The target is ribosomal protein S5 from Vandammella animalimorsus.

Target sequence (residues unprefixed): MGVTTIVQCKGRSYVTNSVGGQRARSTISACMAAARLGKKLLHKDFAGVQRIFDLDLPEHATRWEILSKGGAT

Starting antibody Fv (heavy chain H: and light chain L:, each numbered sequentially): VH: EVQLLESGGGVVQPGGSLRLSCAASGFTFSKYDMNWVRQAPGRGLEWVSAISSSRGRTYYADSVKGRFTISRDNSKNTLYLQMNSLRAEDTAVYYCAKGNGLTLVGTSNKYDNYWGQGTLVTVSS VL: DIVMTQSPLSLPVTPGEPASISCRSSQSLLDSDGDNLLDWYLQKPGQSPQLLIYLASNRYSGVPDRFSGSGSGTDFTLKISRVEAEDVGVYYCMQSRKIPYTFGQGTRLEIK

Predicted starting complex, target first:
């Protein structure tokens, strides 16, 4: 089971919710924001992210799973 | 490998009921939304229903609302469609479709899109 | 509901020639992340639909590079640079921006 986060577009910035006391943002993309959070949480064990297309998301939000090298799919 | 296998199709009279199942394997079932899509013979594709992964919320096309009920059993990796008050226009091949994911590892991208082979439902007198 | 309109509905093509299919949506398919939630499917005779292009312009795994998708917002195009016999079937665009998800009417590609 991987760690998930929601990224919201707020103005010109993409901002994750708080996970494990950490938060990340990007002016580039939701993917980049999720990846930056992944690096903060997993450091060298960070492998990547997966966007999960989710029916229940609020407007302007995307859902991401943070992938670890040990738990990568 | 991801597999989706529909079953439960058959011939039924108008006003009858039928329950479709979709057995899923090769992925974490509870992580994804699940969908039913149908295709009447010689016709185009029609989205029928979805059930979300996060809260189990259900969604229906107007054409089936009130008559069909989508459900899932995450412990059995199975999606269901209970079809009541069936009509001739419900005759179709019914497909199970997994919700999509896009995996980004390094420079590699992998998109997940999987459909079953379908099960035929025929509603006729 | 978002209405998806394909053109043409019938597309006879000489092998080796290009083909182009248009899909227009009644509302924008852009999400807040800048992705167009528009996919292209091919349904070959006797088969279930198979994905060709996701998010308007990305080829699905195993799809030959003669297939390409373009467009944004409400206007989308699928192109086949050189049609082959195996490309015969019905092409559908589909939007997943808003429930209910909706498909175009289909474009039947045939070898003439």
């Amino acid at each position: 089971m991987g760690v998930t986060t929601i990224v919201q577009c707020k103005g010109r910035s993409y901002v994750t919710n708080s996970v494990g006391g950490q938060r990340a943002r990007s002016t580039i993309s939701a993917c980049m924001a999720a990846a930056r959070l992944g690096k903060k949480l997993l450091h060298k064990d960070f492998a990547g992210v997966q966007r999960i297309f989710d029916l229940d998301l609020p407007e302007h939000a995307t859902r991401w799973e943070i992938l670890s090298k040990g738990g990568a799919t | 490998e991801v597999q989706l296998l529909e079953s439960g199709g058959g011939v039924v009279q108008p006003g009858g009921s039928l329950r479709l199942s979709c057995a899923a394997s090769g992925f974490t079932f509870s992580k994804y939304d699940m969908n039913w899509v149908r295709q009447a013979p010689g016709r185009g594709l029609e989205w029928v229903s979805a059930i979300s992964s996060s809260r189990g919320r259900t969604y229906y096309a107007d054409s089936v609302k009130g008559r069909f009920t989508i459900s899932r059993d995450n412990s059995k990796n199975t999606l269901y469609l209970q079809m009541n008050s069936l009509r001739a226009e419900d005759t179709a091949v019914y497909y199970c479709a997994k919700g999509n994911g896009l995996t980004l590892v390094g420079t590699s991208n992998k998109y997940d899109n999987y459909w079953g082979q379908g099960t035929l439902v025929t509603v006729s007198s | 509901d978002i209405v998806m309109t394909q053109s043409p509905l019938s597309l006879p093509v000489t092998p080796g020639e290009p083909a182009s299919i248009s899909c227009r949506s009644s509302q924008s398919l852009l999400d807040s992340d800048g992705d167009n939630l528009l996919d292209w499917y091919l349904q070959k005779p006797g088969q279930s639909p198979q994905l060709l292009i996701y998010l308007a312009s990305n080829r699905y795994s195993g799809v030959p590079d003669r297939f390409s998708g373009s467009g944004s917002g409400t206007d989308f195009t699928l192109k086949i640079s050189r049609v082959e016999a195996e490309d015969v079937g019905v092409y559908y665009c589909m939007q997943s921006r808003k429930i209910p998800y909706t498909f175009g009417q289909g474009t039947r590609l045939e070898i003439k």

All structures and changes in binding described here are computational predictions, not experimental observations.

## Trial 1

What does H:K31S + H:N100S + H:L104M do to the starting design, the first reference?

Result: It is predicted to be very harmful. In the reference, H:K31 in CDR-H1 forms a salt bridge with E65, while H:N100 and H:L104 in CDR-H3 pair backbone to backbone with F53 and V49. The variant cannot be placed reliably, and no single mutation can be blamed.

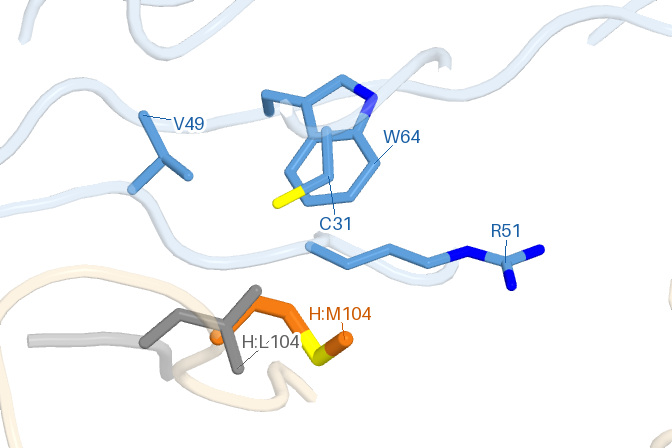
H:L104M beside C31, V49 and W64, with the old side chain gray, the new one orange and target residues blue. In every panel, a dashed line is a polar contact in that particular model; only those that persist from model to model count as bonds in the text.

## Trial 2

How does H:K31F + H:T103G + H:L104I fare?

Result: It underperforms badly in silico. Its binding geometry is uncertain, but the mutations remove the charge facing E65 and two side chains that hydrogen-bond to Q50. Glycine may also loosen CDR-H3.

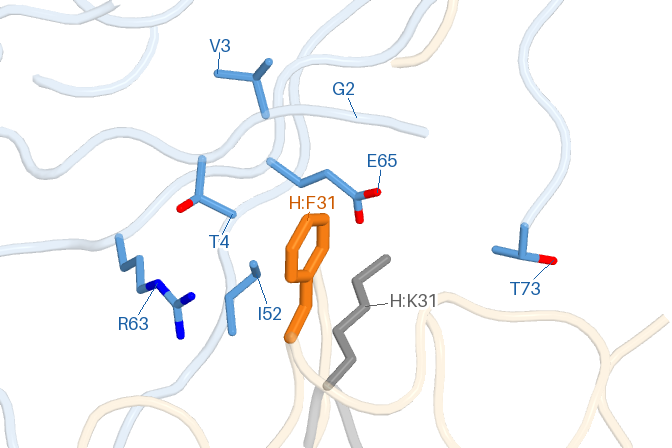
H:K31F near T4, I52, R63 and E65.

## Trial 3

What happens with H:T103P alone?

Result: A much weaker binder is expected, with no dependable pose. H:T103 hydrogen-bonds to Q50 and lies between two residues that pair with the target's strand. Proline lacks the hydroxyl and restricts the backbone, which plausibly disturbs that pairing.

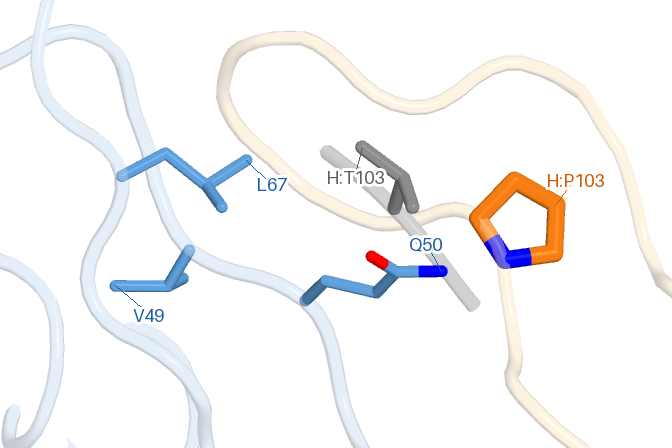
H:T103P beside V49, Q50 and L67.

## Trial 4

What is the effect of H:S54R in CDR-H2?

Result: It outperforms the reference in silico and replaces it. Serine hydrogen-bonds to D56, whereas arginine forms salt bridges with both D54 and D56 and rests against R63. A long, positive side chain appears to suit this acidic loop.

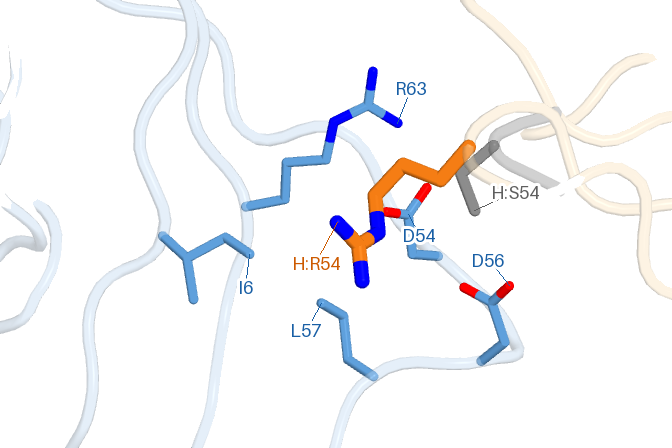
H:S54R with D54, D56 and R63.

## Trial 5

With H:S54R carried forward, how does H:Y32T + H:D112S + L:Y101F compare?

Result: The combination is predicted to be very harmful. In the reference, H:Y32 hydrogen-bonds to Q50, while H:D112 and L:Y101 only graze Q50 and L55. Threonine may be too short to replace the tyrosine, but the modelled complex is too uncertain to tell.

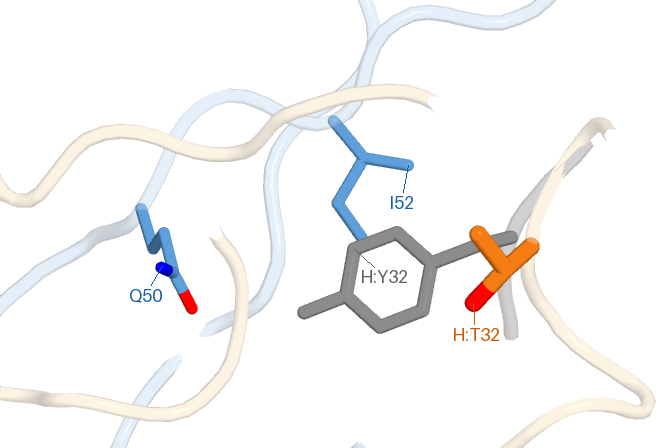
H:Y32T beside Q50 and I52.

## Trial 6

What comes of H:K31F + H:Y32H + L:S32M?

Result: It underperforms by a wide margin in silico. H:F31 lies against G2, T4 and E65 but gives up the salt bridge, and neither heavy-chain position still bonds to Q50. L:M32 keeps the contact with H60 but loses a backbone hydrogen bond to Y14. Some packing against V49 and F53 also disappears, and the new contacts apparently cannot compensate.

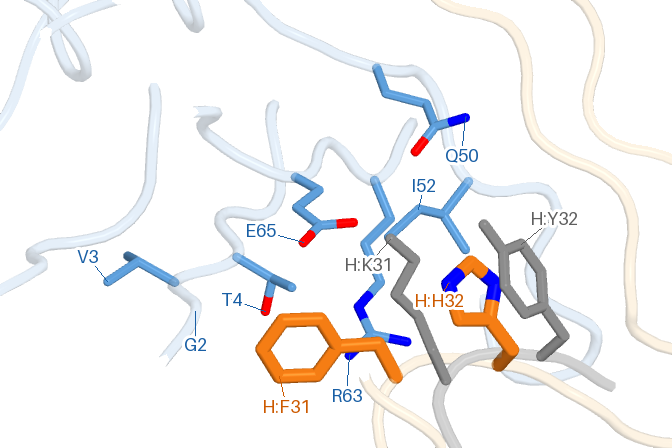
H:K31F + H:Y32H near T4, Q50, I52 and E65.

## Trial 7

How does the design respond to H:N100V?

Result: Binding is expected to be much weaker, and no trustworthy pose emerges. H:N100 both rests against F53 and pairs with its backbone. Valine branches close to the main chain and may distort that arrangement.

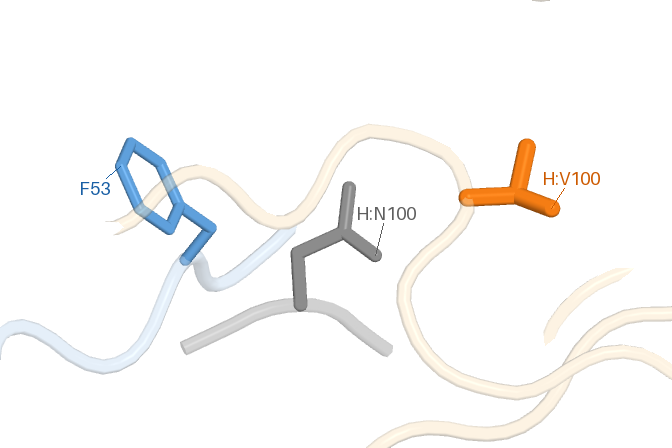
H:N100V beside F53, laid onto the earlier design's pose.

## Trial 8

What does H:D33E + H:R54H + L:R97N change?

Result: It is predicted to be very harmful. The reference holds L55 with H:D33, D54 and D56 with H:R54, and E59 with L:R97. The new contacts are unresolved, but replacing both arginines with largely neutral residues probably sacrifices attraction to the acidic loop.

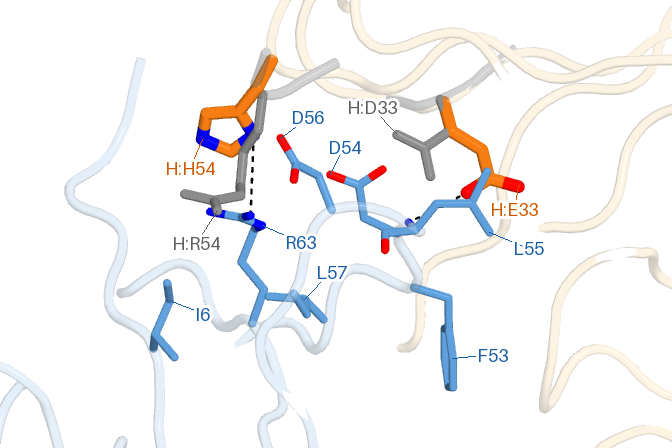
H:R54H + H:D33E near D54, L55, D56 and R63.

## Trial 9

How about H:S52V + H:Y59T + H:Y111F?

Result: This variant greatly underperforms in silico and has no convincing placement. Valine cannot reproduce the side-chain hydrogen bond from H:S52 to D56, and threonine offers L55 less surface than H:Y59 does. Either could matter, as could the change at H:Y111 beside F53.

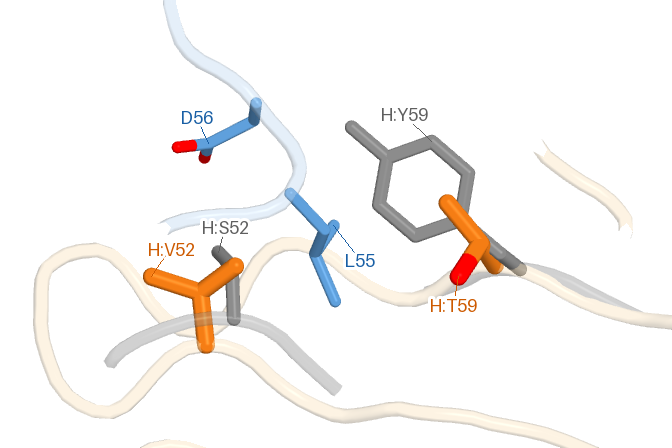
H:S52V + H:Y59T beside L55 and D56, laid onto the earlier design's pose.

## Trial 10

Where does H:T28P + H:S53R + H:Y59I lead?

Result: A far weaker binder is expected. The original residues contact M1, R63 and L55, respectively. Arginine in place of the serine that hydrogen-bonds to R63 could cause crowding and charge repulsion, though there is no reliable structure to confirm this.

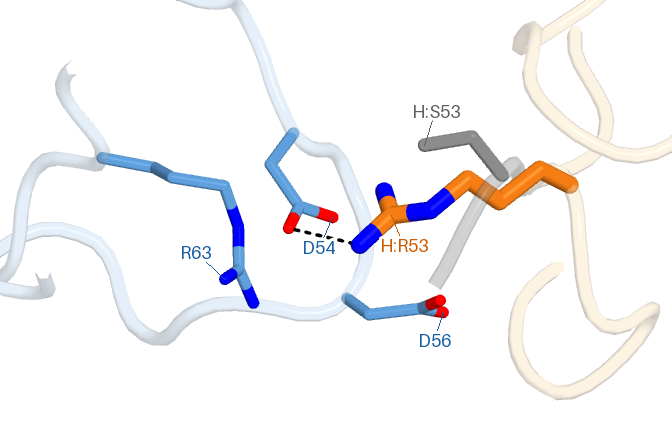
H:S53R near D54, D56 and R63.

## Trial 11

What does H:T103D do in CDR-H3?

Result: It underperforms the reference in silico. Aspartate keeps the hydrogen bond and packing with Q50 and also reaches L67, while H:L104 gains contact with W64. These contacts do not explain the decline; the cost of partly burying a charge is one possibility.

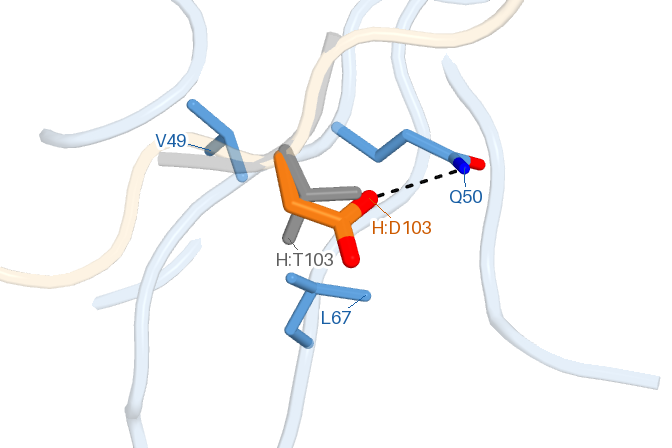
H:T103D with V49, Q50 and L67.

## Trial 12

How does H:R54Y + H:Y111L + L:Y101I perform?

Result: It is predicted to be very harmful, leaving the pose in doubt. Tyrosine cannot form the salt bridges that H:R54 makes with D54 and D56, a likely cost. The other mutations remove aromatic rings beside F53 and L55.

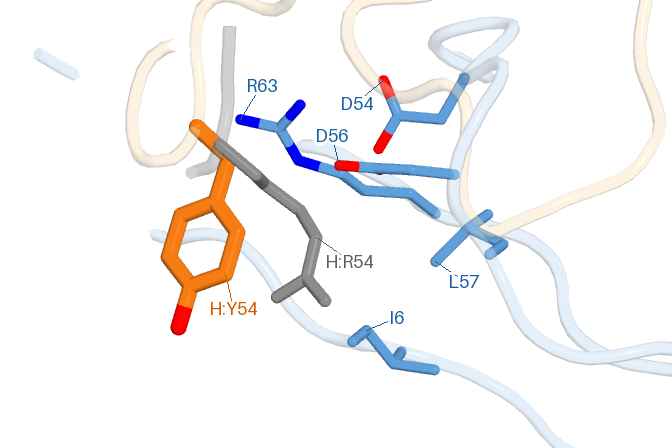
H:R54Y near D54, D56 and R63, laid onto the earlier design's pose.

## Trial 13

What follows from H:Y32F + H:L104V + L:G34R?

Result: It is expected to be a stronger binder and becomes the reference. H:F32 trades the Q50 hydrogen bond for packing against I52. H:V104 keeps the backbone bond to V49 while its packing shifts from V49 to C31. L:R34 brushes Y14 and I28, where glycine has no lasting contact. A better hydrophobic fit may contribute, but none of these mutations is tested alone.

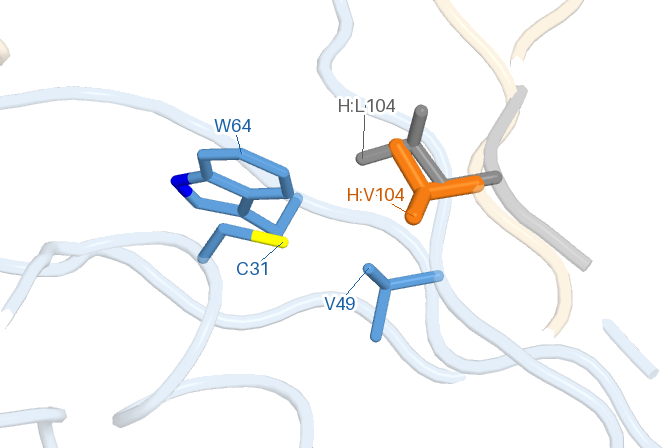
H:L104V beside C31, V49 and W64.

## Trial 14

What does H:S108E do to this new reference?

Result: It is predicted to be harmless but about neutral, and is not kept. Neither serine nor glutamate at this CDR-H3 position steadily touches the target. Elsewhere, L:R34 gains a hydrogen bond to Y14 without evident benefit.

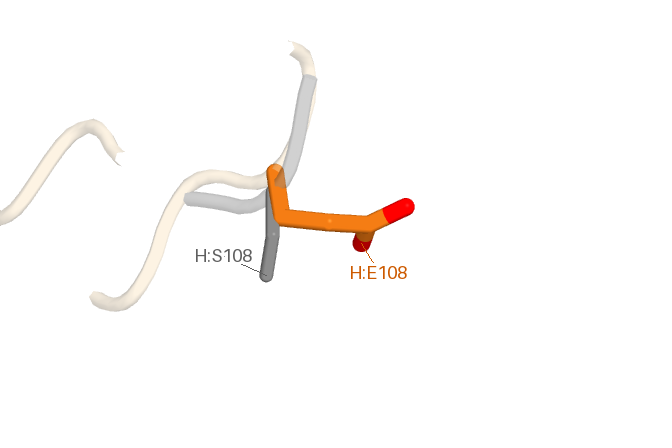
H:S108E, with no target residue close enough to draw.

## Trial 15

How does H:D33E + H:T103V + H:V105Y turn out?

Result: It underperforms heavily in silico. H:E33 still holds L55 and sits near the like-charged D54, and H:Y105 still meets A47. H:V103 touches Q50 without hydrogen-bonding to it, and H:R54 loses its packing against R63. These losses may outweigh new CDR-H2 hydrogen bonds to D54 and D56, but the cause is unclear.

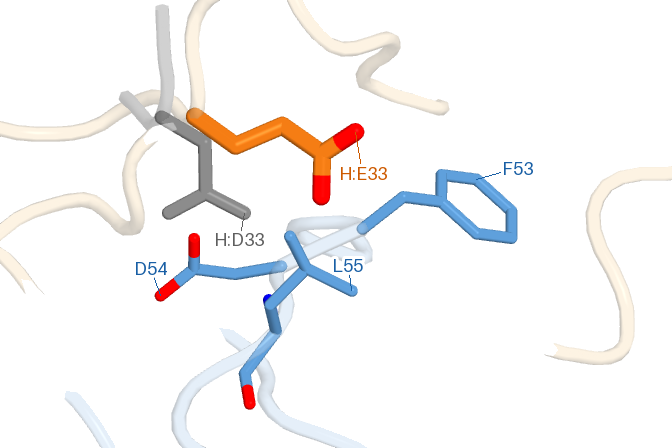
H:D33E beside F53, D54 and L55.

## Trial 16

What happens with H:G106L?

Result: A much weaker binder is expected. Glycine skims A47, whereas leucine makes no stable target contact; elsewhere, H:Y59 gains a hydrogen bond to D56. The contacts hardly account for the drop, so CDR-H3 may need glycine's small size or backbone freedom here.

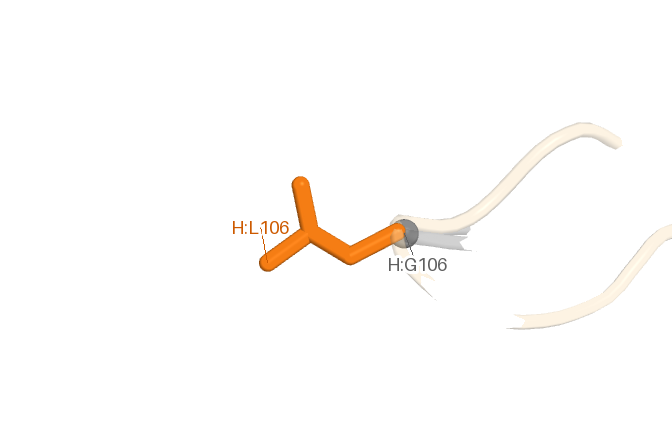
H:G106L, with no target residue near enough to show.

## What the target wants

The best design is that of trial 13, carrying H:Y32F + H:S54R + H:L104V + L:G34R. It far outperforms the starting design in silico, and its interface is predicted with confidence.

Final sequence: VH: EVQLLESGGGVVQPGGSLRLSCAASGFTFSKFDMNWVRQAPGRGLEWVSAISSRRGRTYYADSVKGRFTISRDNSKNTLYLQMNSLRAEDTAVYYCAKGNGLTVVGTSNKYDNYWGQGTLVTVSS VL: DIVMTQSPLSLPVTPGEPASISCRSSQSLLDSDRDNLLDWYLQKPGQSPQLLIYLASNRYSGVPDRFSGSGSGTDFTLKISRVEAEDVGVYYCMQSRKIPYTFGQGTRLEIK

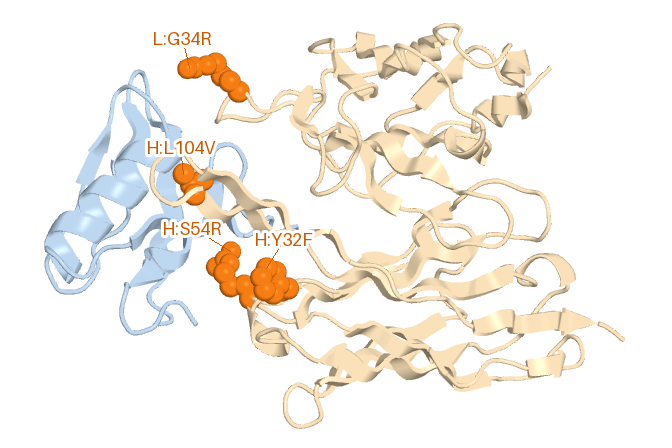
The final complex, with the target pale blue, the binder pale orange and side chains that differ from the start as orange spheres.

The predictions favor a CDR-H3 that pairs its backbone with F53, R51 and V49 through H:N100, H:L102 and H:V104, with threonine at H:103 bonding to Q50 and glycine at H:106. Nonpolar surfaces surround this pairing: H:F32 meets I52, H:V104 meets C31, H:Y59 meets L55, and H:Y111, L:L37 and L:L55 cover F53.

They also favor complementary charges. Arginine at H:54, facing D54 and D56, is the only gain traced to a single mutation. The best design also keeps H:K31 opposite E65, L:R97 opposite E59, and L:D31 and L:D35 opposite R51. Short polar side chains at H:D33, H:S52 and H:S53 bond to the L55 backbone, D56 and R63.

The predictions argue against valine at H:100, proline or aspartate at H:103, and leucine at H:106. Removing salt-bridging residues also looks unfavorable, although that evidence comes only from combined mutations.